Questions to put to a three-helix binder on a dehydratase subunit

Picture a tyrosine on a strand of the target, its ring open to a visitor and its hydroxyl ready to hydrogen-bond. What should a binder bring to it, and to the proline, phenylalanine and lysines around it? The target is the medium subunit of a dehydratase from Bacillota, or perhaps one domain of it, and the binder is a 67-residue minibinder.

The target's sequence: MNNKPSINIYYSNLIKDHSLYTQLLWGIEEEGLPYQCVSKELNNALELAYAAAESSRLSVGIGIDSTGDIILHYQKLDKDKPLFKINIDEGYANLRKLGANSARLIKGIPFKSFEENIEFQEYMKEEKFKVLHDVKNKNTKKENIDLKKIVTAVIEKLYGEGV
The binder's starting sequence: SSKSEIEELREKVQKLQDELAQLKDKEAAKKAEKAIKEQMKKASPEQEQLLRQIYVFILVQLDKLQQ

The two are predicted to dock like this:
Amino acid sequence: MNNKPSINIYYSNLIKDHSLYTQLLWGIEEEGLPYQCVSKELNNALELAYAAAESSRLSVGIGIDSTGDIILHYQKLDKDKPLFKINIDEGYANLRKLGANSARLIKGIPFKSFEENIEFQEYMKEEKFKVLHDVKNKNTKKENIDLKKIVTAVIEKLYGEGV
Amino acid sequence: SSKSEIEELREKVQKLQDELAQLKDKEAAKKAEKAIKEQMKKASPEQEQLLRQIYVFILVQLDKLQQ
Repeated sequence: MNNKPSINIYYSNLIKDHSLYTQLLWGIEEEGLPYQCVSKELNNALELAYAAAESSRLSVGIGIDSTGDIILHYQKLDKDKPLFKINIDEGYANLRKLGANSARLIKGIPFKSFEENIEFQEYMKEEKFKVLHDVKNKNTKKENIDLKKIVTAVIEKLYGEGV
Repeated sequence: SSKSEIEELREKVQKLQDELAQLKDKEAAKKAEKAIKEQMKKASPEQEQLLRQIYVFILVQLDKLQQ
């Protein structure tokens, strides 16, 4: 019974109000995949997510710690390089999207994009302070390394070999 | 602006994910895996994060093809 395929969600036992995370579960349910939630004595979202992915027959794990960090991981990724990381302070829409993306990974369909907290970031830029805590929106900004070129090279590799 | 540029890249990533989801040739999937890993080594942290999304789709497809 416990060996049935499921997305595993490991969460810190320091989290007392589980209702804050209901949108995560709704996101998984709307995509139609099973999940299991397990309380753990560890309070590190990355370690929880990776352990959850290792225990999942679907190889997909979600970790939640008491700081509100939520990490989506996949067993075959490097432990330190998870697929997605959000914080509950980003809003319930991103929580729902993370849940949906855990199921979409298994279904092999494109991920939903997370919403940015643009109003807060615009406010912070106006008041002070670039050096903020913030790199969450910080692209490396127009570096010469162009993601378009990388994606194009992969597409050419996939299709150009047929020529 | 830069937001429009990011949206274009996200659209291209989604299109590639769709094509990879339809990939049924195990050899082609393995070649794609190697190509993505090579690009991830050259990428900045932000670019690597997007490429990792593509990489994981290839891994999932390989698992399906190995059944």

That tyrosine is Y74. In the starting model, the binder's third helix covers it with V56, L59 and V60, while D63 hydrogen-bonds to it and pairs with the target's K76. The first helix runs past the target's P110 and F111 loop, and the second lies against the helix holding V154 and L158. Everything here, structures and outcomes alike, is computed: a model builds each interface and its binding is then predicted, with nothing measured.

May I ask you whether the R10Q/I36S/L51I variant binds the target less or more avidly than the starting design? Far less avidly, by prediction, so the start stays the best design so far. R10, on the first helix, had a salt bridge with the target's E116; I36 and L51, on the second and third, rested on V154 and I150. The model finds no placement it trusts for the variant, so there are no new contacts to read. Putting polar serine where isoleucine met a valine may be part of the trouble, but three swaps came together and none can be singled out.

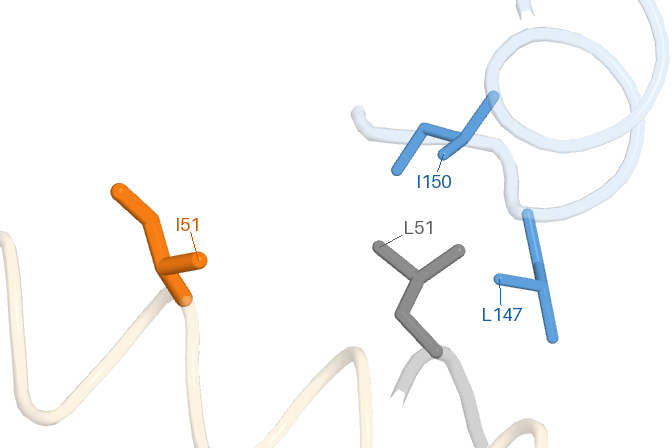
L51I on the binder, laid onto the earlier pose, with the target's L147 and I150; old side chain gray, new one orange, target residues blue. Dashes in these pictures mark polar contacts in a single prediction; the discussion ignores those that don't recur across predictions.

Give me a call on Q22T: keep, cut, or indifferent? Indifferent; predicted binding is flat, and the start is still the one to beat. Q22 sits on the first helix with no lasting contact to the target, and T22 has none either. Probably a swap that touches nothing has little to change. K12 does drift near the target's K148, like charge facing like, at no visible cost.

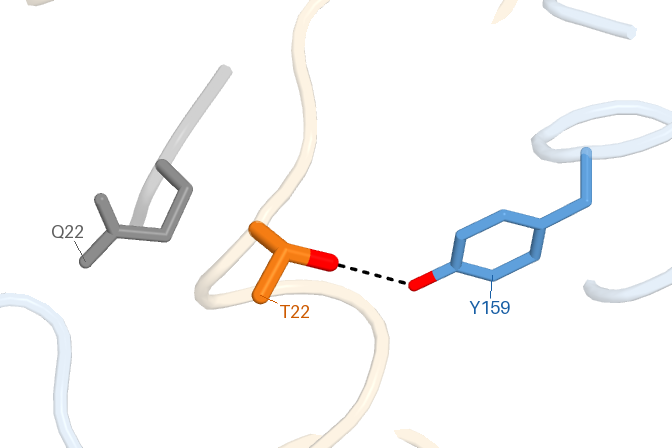
Q22T on the binder's first helix, with the target's Y159.

Is binding to the target preserved, improved, or reduced following I36V/Q49A/V60I? Preserved, the prediction says, and the best design so far does not change. V36 still meets the target's V154, and I60 still covers Y74 and L105, so greasy side chains replace greasy side chains. Q49, on the third helix, had a hydrogen bond to the backbone of L83, which A49 cannot make. Its loss seems affordable in this company, though one swap could be hiding another's effect.

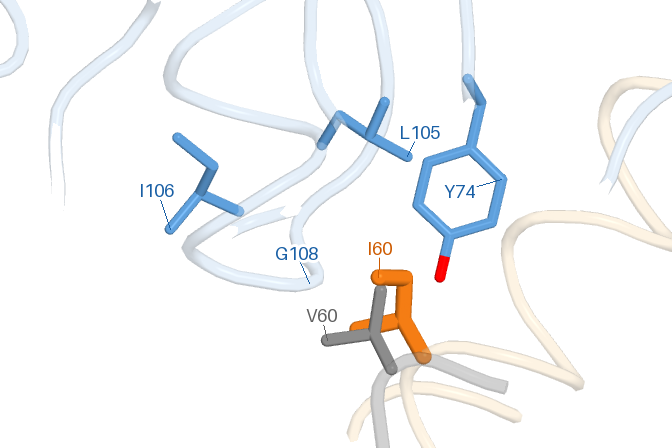
V60I on the binder's third helix, with the target's Y74, L105, I106 and G108.

If we introduced R10K, should we expect the binder to improve? No, expect no meaningful change; the start is carried forward again. The positive charge stays, but the salt bridge with the target's E116 fades to a glancing touch. Since prediction barely notices, that bridge was probably contributing little.

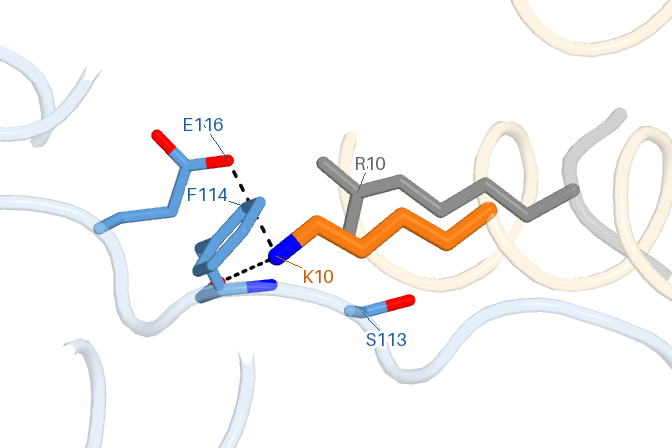
R10K on the binder's first helix, with the target's S113, F114 and E116.

Would you say the Q14K variant binds less avidly, more avidly, or just as avidly as the best design so far? Just as avidly, as predicted, so there is nothing to carry forward. Q14 lay against the target's P110 and hydrogen-bonded to the backbone of F111. K14 only brushes both residues. The loop apparently tolerates that loss, and the contacts don't show what makes up for it.

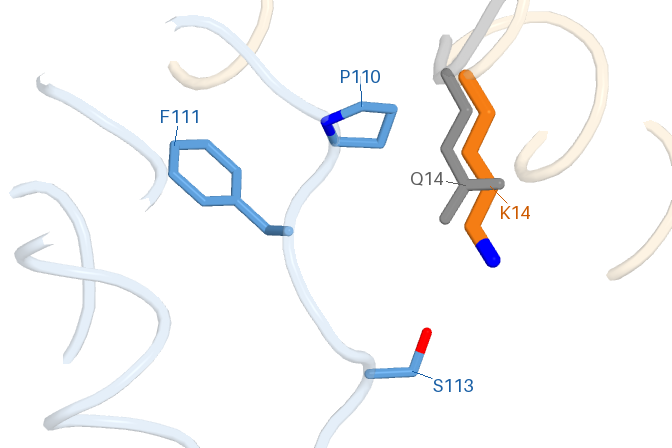
Q14K on the binder's first helix, with the target's P110, F111 and S113.

What is your call on A21G/Q53F/F57H: keep, cut, or indifferent? Keep; predicted binding improves, and this becomes the best design so far. On the third helix, F53 covers the same L83, F84 and F111 that Q53 did, now with an aromatic ring. H57 gives up I109's side chain but hydrogen-bonds to its backbone, and reaches L105 as well as G108 and F111. G21, on the first helix, grazes G108 just as A21 did. A ring among greasy residues is a likely help, but the three swaps share the credit. The gain comes even though Q14 and Q49 lose their hydrogen bonds to the backbones of F111 and L83.

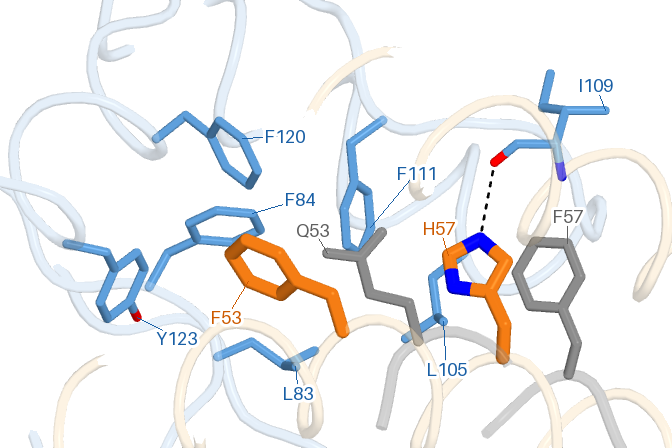
F57H and Q53F on the binder's third helix, with the target's L83, F84, L105, I109, F111, F120 and Y123.

Now Y55F, which removes a single hydroxyl from the third helix: is binding preserved, improved, or reduced? Reduced, and by a large margin in the prediction, so Y55 stays. The ring still rests on the target's L77. What disappears lies elsewhere: E8's salt bridge with K148, and R52's packing against L77 and K81. The hydroxyl seems to matter, yet it had no recorded bond to the target, so the contacts leave the size of the drop unexplained.

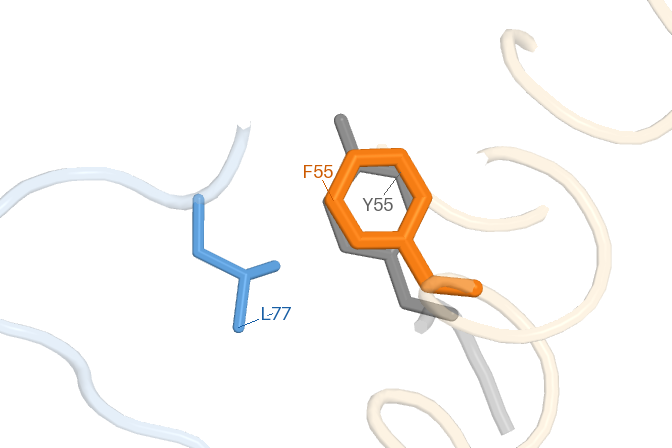
Y55F on the binder's third helix, with the target's L77.

Suppose we introduced I36Y on the second helix. Should we expect the binder to improve? No, expect a steep decline, with the best design so far unchanged. I36 fits against the target's V154; with Y36, the model cannot settle on a placement it trusts. Tyrosine is much larger than isoleucine and carries a polar group, so it is probably too big for this spot.

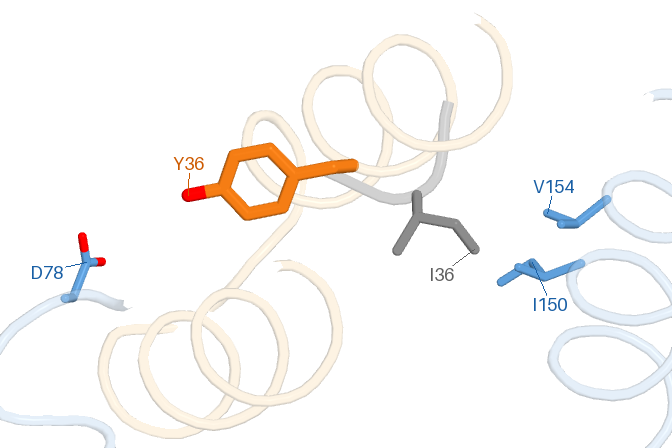
I36Y on the binder's second helix, laid onto the earlier pose, with the target's D78, I150 and V154.

Does the A29Y/L50V/K64M variant bind the target less or more avidly than the best design so far? Far less avidly, it is predicted, and it is set aside. A29, on the second helix, had no steady contact; L50, on the third, rested on L147; K64, near that helix's end, hydrogen-bonded to the backbone of I106. The new complex has no trustworthy placement. Methionine lacks lysine's charge and could not readily replace that bond, but the three swaps cannot be told apart.

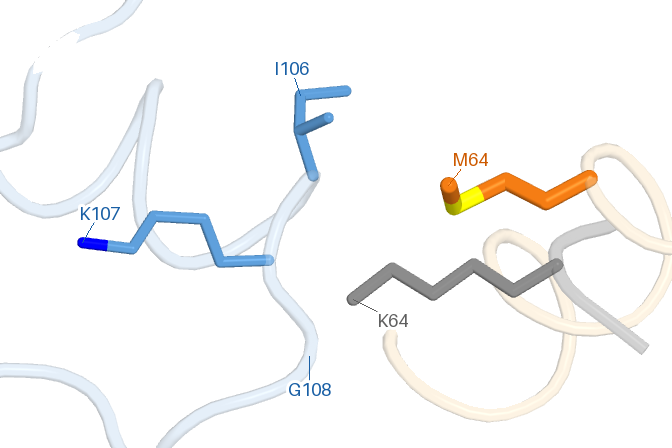
K64M on the binder's third helix, with the target's I106, K107 and G108.

Give me a call on D18G: would you keep it, cut it, or shrug? Keep it; predicted binding improves, and G18 joins the best design so far. D18 lay against the target's P110, where G18 only grazes P110 and G108. A charged side chain probably gains little from a proline, so losing it may cost nothing. The pose also shifts: Q14 regains its hydrogen bond to F111's backbone, while E8 loses its salt bridge with K148 and A32 its contact with L158.

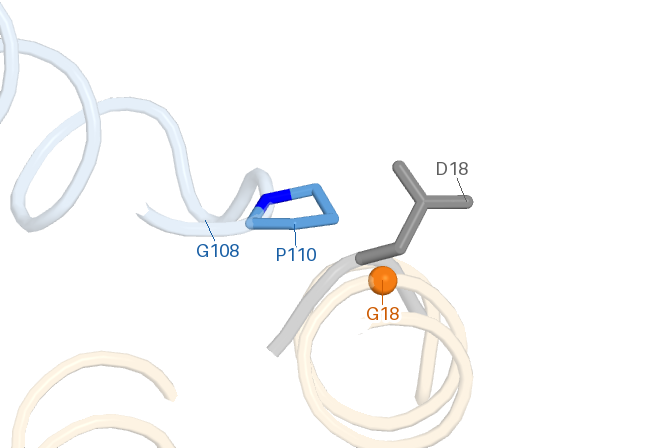
D18G on the binder's first helix, with the target's G108 and P110.

What follows L59G on the third helix: binding preserved, improved, or reduced? Reduced, heavily, according to the prediction, so L59 remains. The leucine covered the target's Y74 and K76, and glycine, with no side chain, hardly meets either. E33 picks up a salt bridge with K76, evidently not enough to compensate. The likely reason is simple: greasy cover over Y74 is lost.

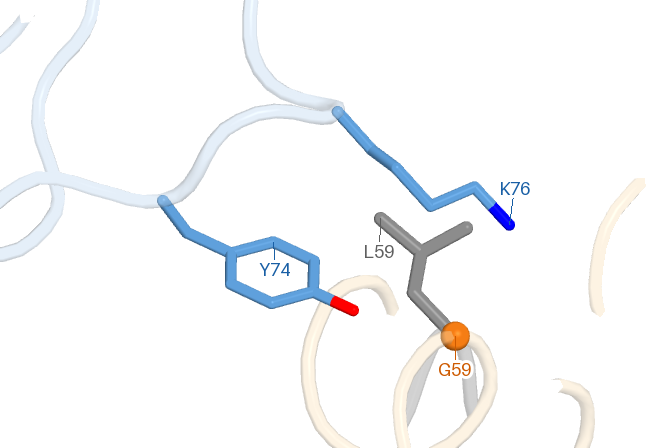
L59G, with the old binder laid onto the new pose, beside the target's Y74 and K76.

If we introduced Q17V/G18H on the first helix, should we expect improvement? No, expect a large decline; Q17 and G18 both stay. Q17 had been touching P110 and hydrogen-bonding to the backbone of F111. V17 reaches I109 and P110 but cannot make that bond, and H18 adds only a light touch on P110. Q14 and H57 lose their backbone hydrogen bonds too, as the pose shifts. Fewer polar links to the loop may explain the fall, though neither swap can be blamed alone.

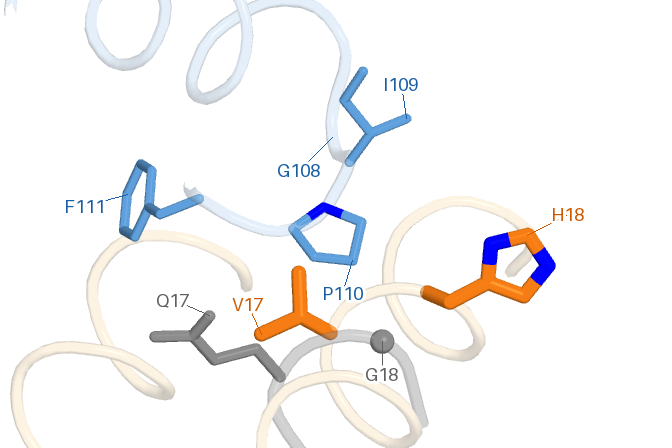
Q17V and G18H on the binder's first helix, with the target's G108, I109, P110 and F111.

Would you guess that the K12L/V56A variant binds more avidly or less avidly than the best design so far? More avidly, in the prediction, and both swaps are carried forward. On the first helix, K12 lay along the target's K157, and L12 has no steady contact. On the third, V56 touched Y74, L77, L83 and L105, while A56 keeps only L83. Removing a positive charge beside a lysine is a plausible help, but the swaps are not separated. The pose shifts as well, and E19 now hydrogen-bonds to Y159 and Q22 to the backbone of G108.

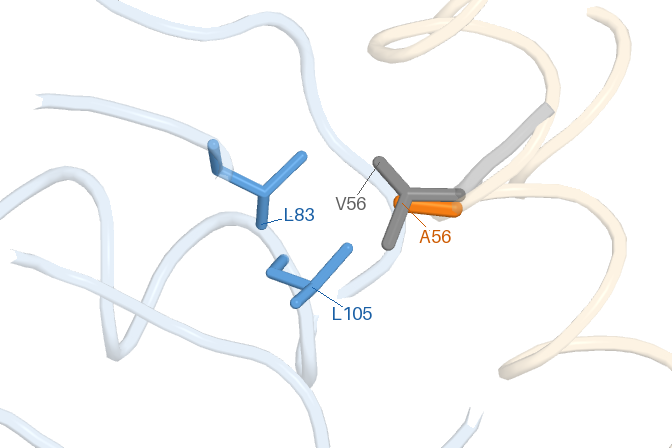
V56A, with the old binder laid onto the new pose, beside the target's L83 and L105.

Your call on L20Y/Y55F/L59G: keep, cut, or indifferent? Cut; predicted binding worsens greatly. Y20, on the first helix, leaves L158 for I155 and Y159, F55 spreads over Y74, K76 and L77, and G59 scarcely reaches Y74 and K76. Hydrogen bonds from Q14 and Q17 to F111's backbone, and from E19 to Y159, vanish. Y55F and L59G each brought a large predicted drop alone, so their pairing probably suffices; L20Y's share is unknown.

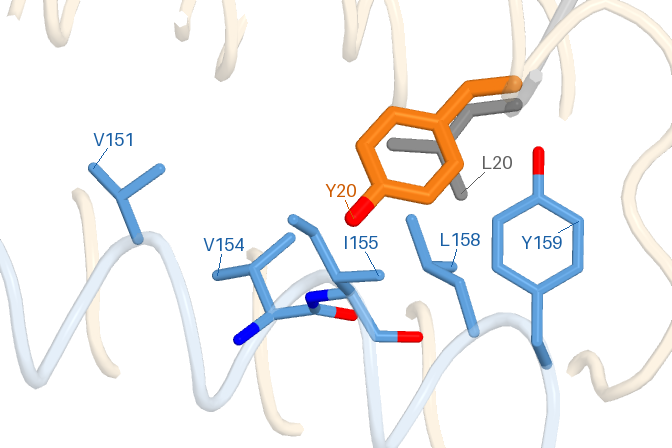
L20Y on the binder's first helix, with the target's V151, V154, I155, L158 and Y159.

Is binding preserved, improved, or reduced following L20D/I36T/V60L? Reduced, again by a lot in the prediction, and the best design so far stands. D20 abandons L158 for a faint touch on N144, T36 loses V154, and L60 moves off Y74 and I106 towards G108 and F111, keeping L105. The same three hydrogen bonds from Q14, Q17 and E19 go as well. An acid in place of a leucine among greasy residues is a likely culprit, but not a proven one.

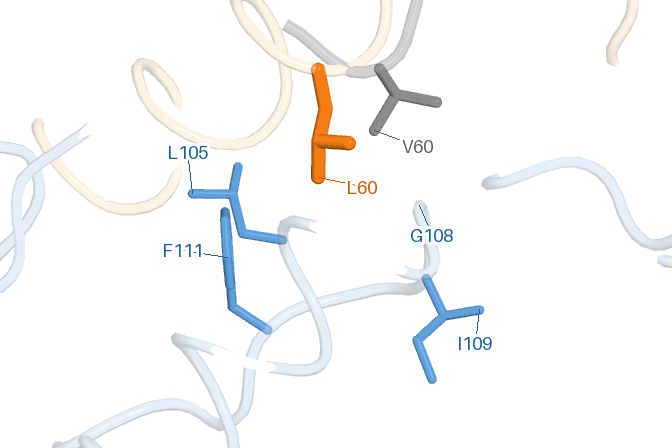
V60L, with the old binder laid onto the new pose, beside the target's L105, G108, I109 and F111.

And if we introduced Y55F/A56E on the third helix, should we expect the binder to improve? No, expect a sharp decline, with Y55 and A56 retained. They rested on the target's L77 and L83, and the variant has no placement the model trusts. Y55F alone already carried a large predicted penalty, so what the glutamate adds cannot be read here.

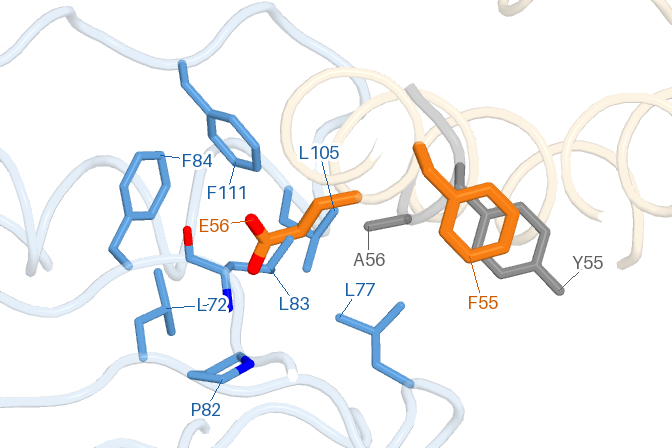
A56E and Y55F on the binder's third helix, laid onto the earlier pose, with the target's L72, L77, P82, L83, F84, L105 and F111.

The overall best is therefore the design carrying K12L, D18G, A21G, Q53F, V56A and F57H, predicted to bind far better than the start.

Its sequence: SSKSEIEELRELVQKLQGELGQLKDKEAAKKAEKAIKEQMKKASPEQEQLLRFIYAHILVQLDKLQQ

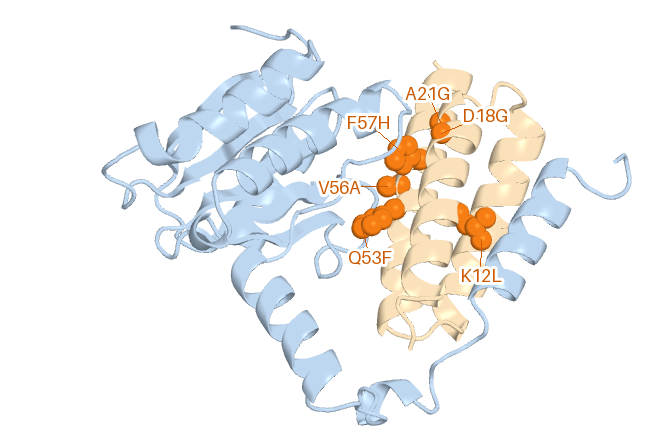
The whole final complex, target pale blue and binder pale orange, with the side chains that differ from the start as orange spheres.

So what does this target want from a binder? The predictions favor a third helix that keeps leucine at 59 over Y74 and K76, and tyrosine at 55 against L77; glycine at 59 and phenylalanine at 55 each fail badly alone. At 60, valine or isoleucine suits Y74 and L105, while leucine appears only in a failed trio. Phenylalanine at 53 and histidine at 57 suit the surface around F111, with credit shared with glycine at 21.

On the second helix, position 36 favors a compact, greasy side chain against V154: isoleucine, or valine as seen in a flat trio. Avoid tyrosine there, and be wary of serine and threonine, which appear only in failed combinations. On the first helix, glycine beats aspartate at 18, and leucine at 20 is the safer choice beside L158. Glutamine at 17 is worth keeping for F111's backbone, though its one replacement was tested with another swap. Positions 10, 14 and 22 tolerated the single swaps tried, so they are gentler places to explore. Above all, don't count contacts alone: some hydrogen bonds went at no predicted cost, while one lost hydroxyl was very costly.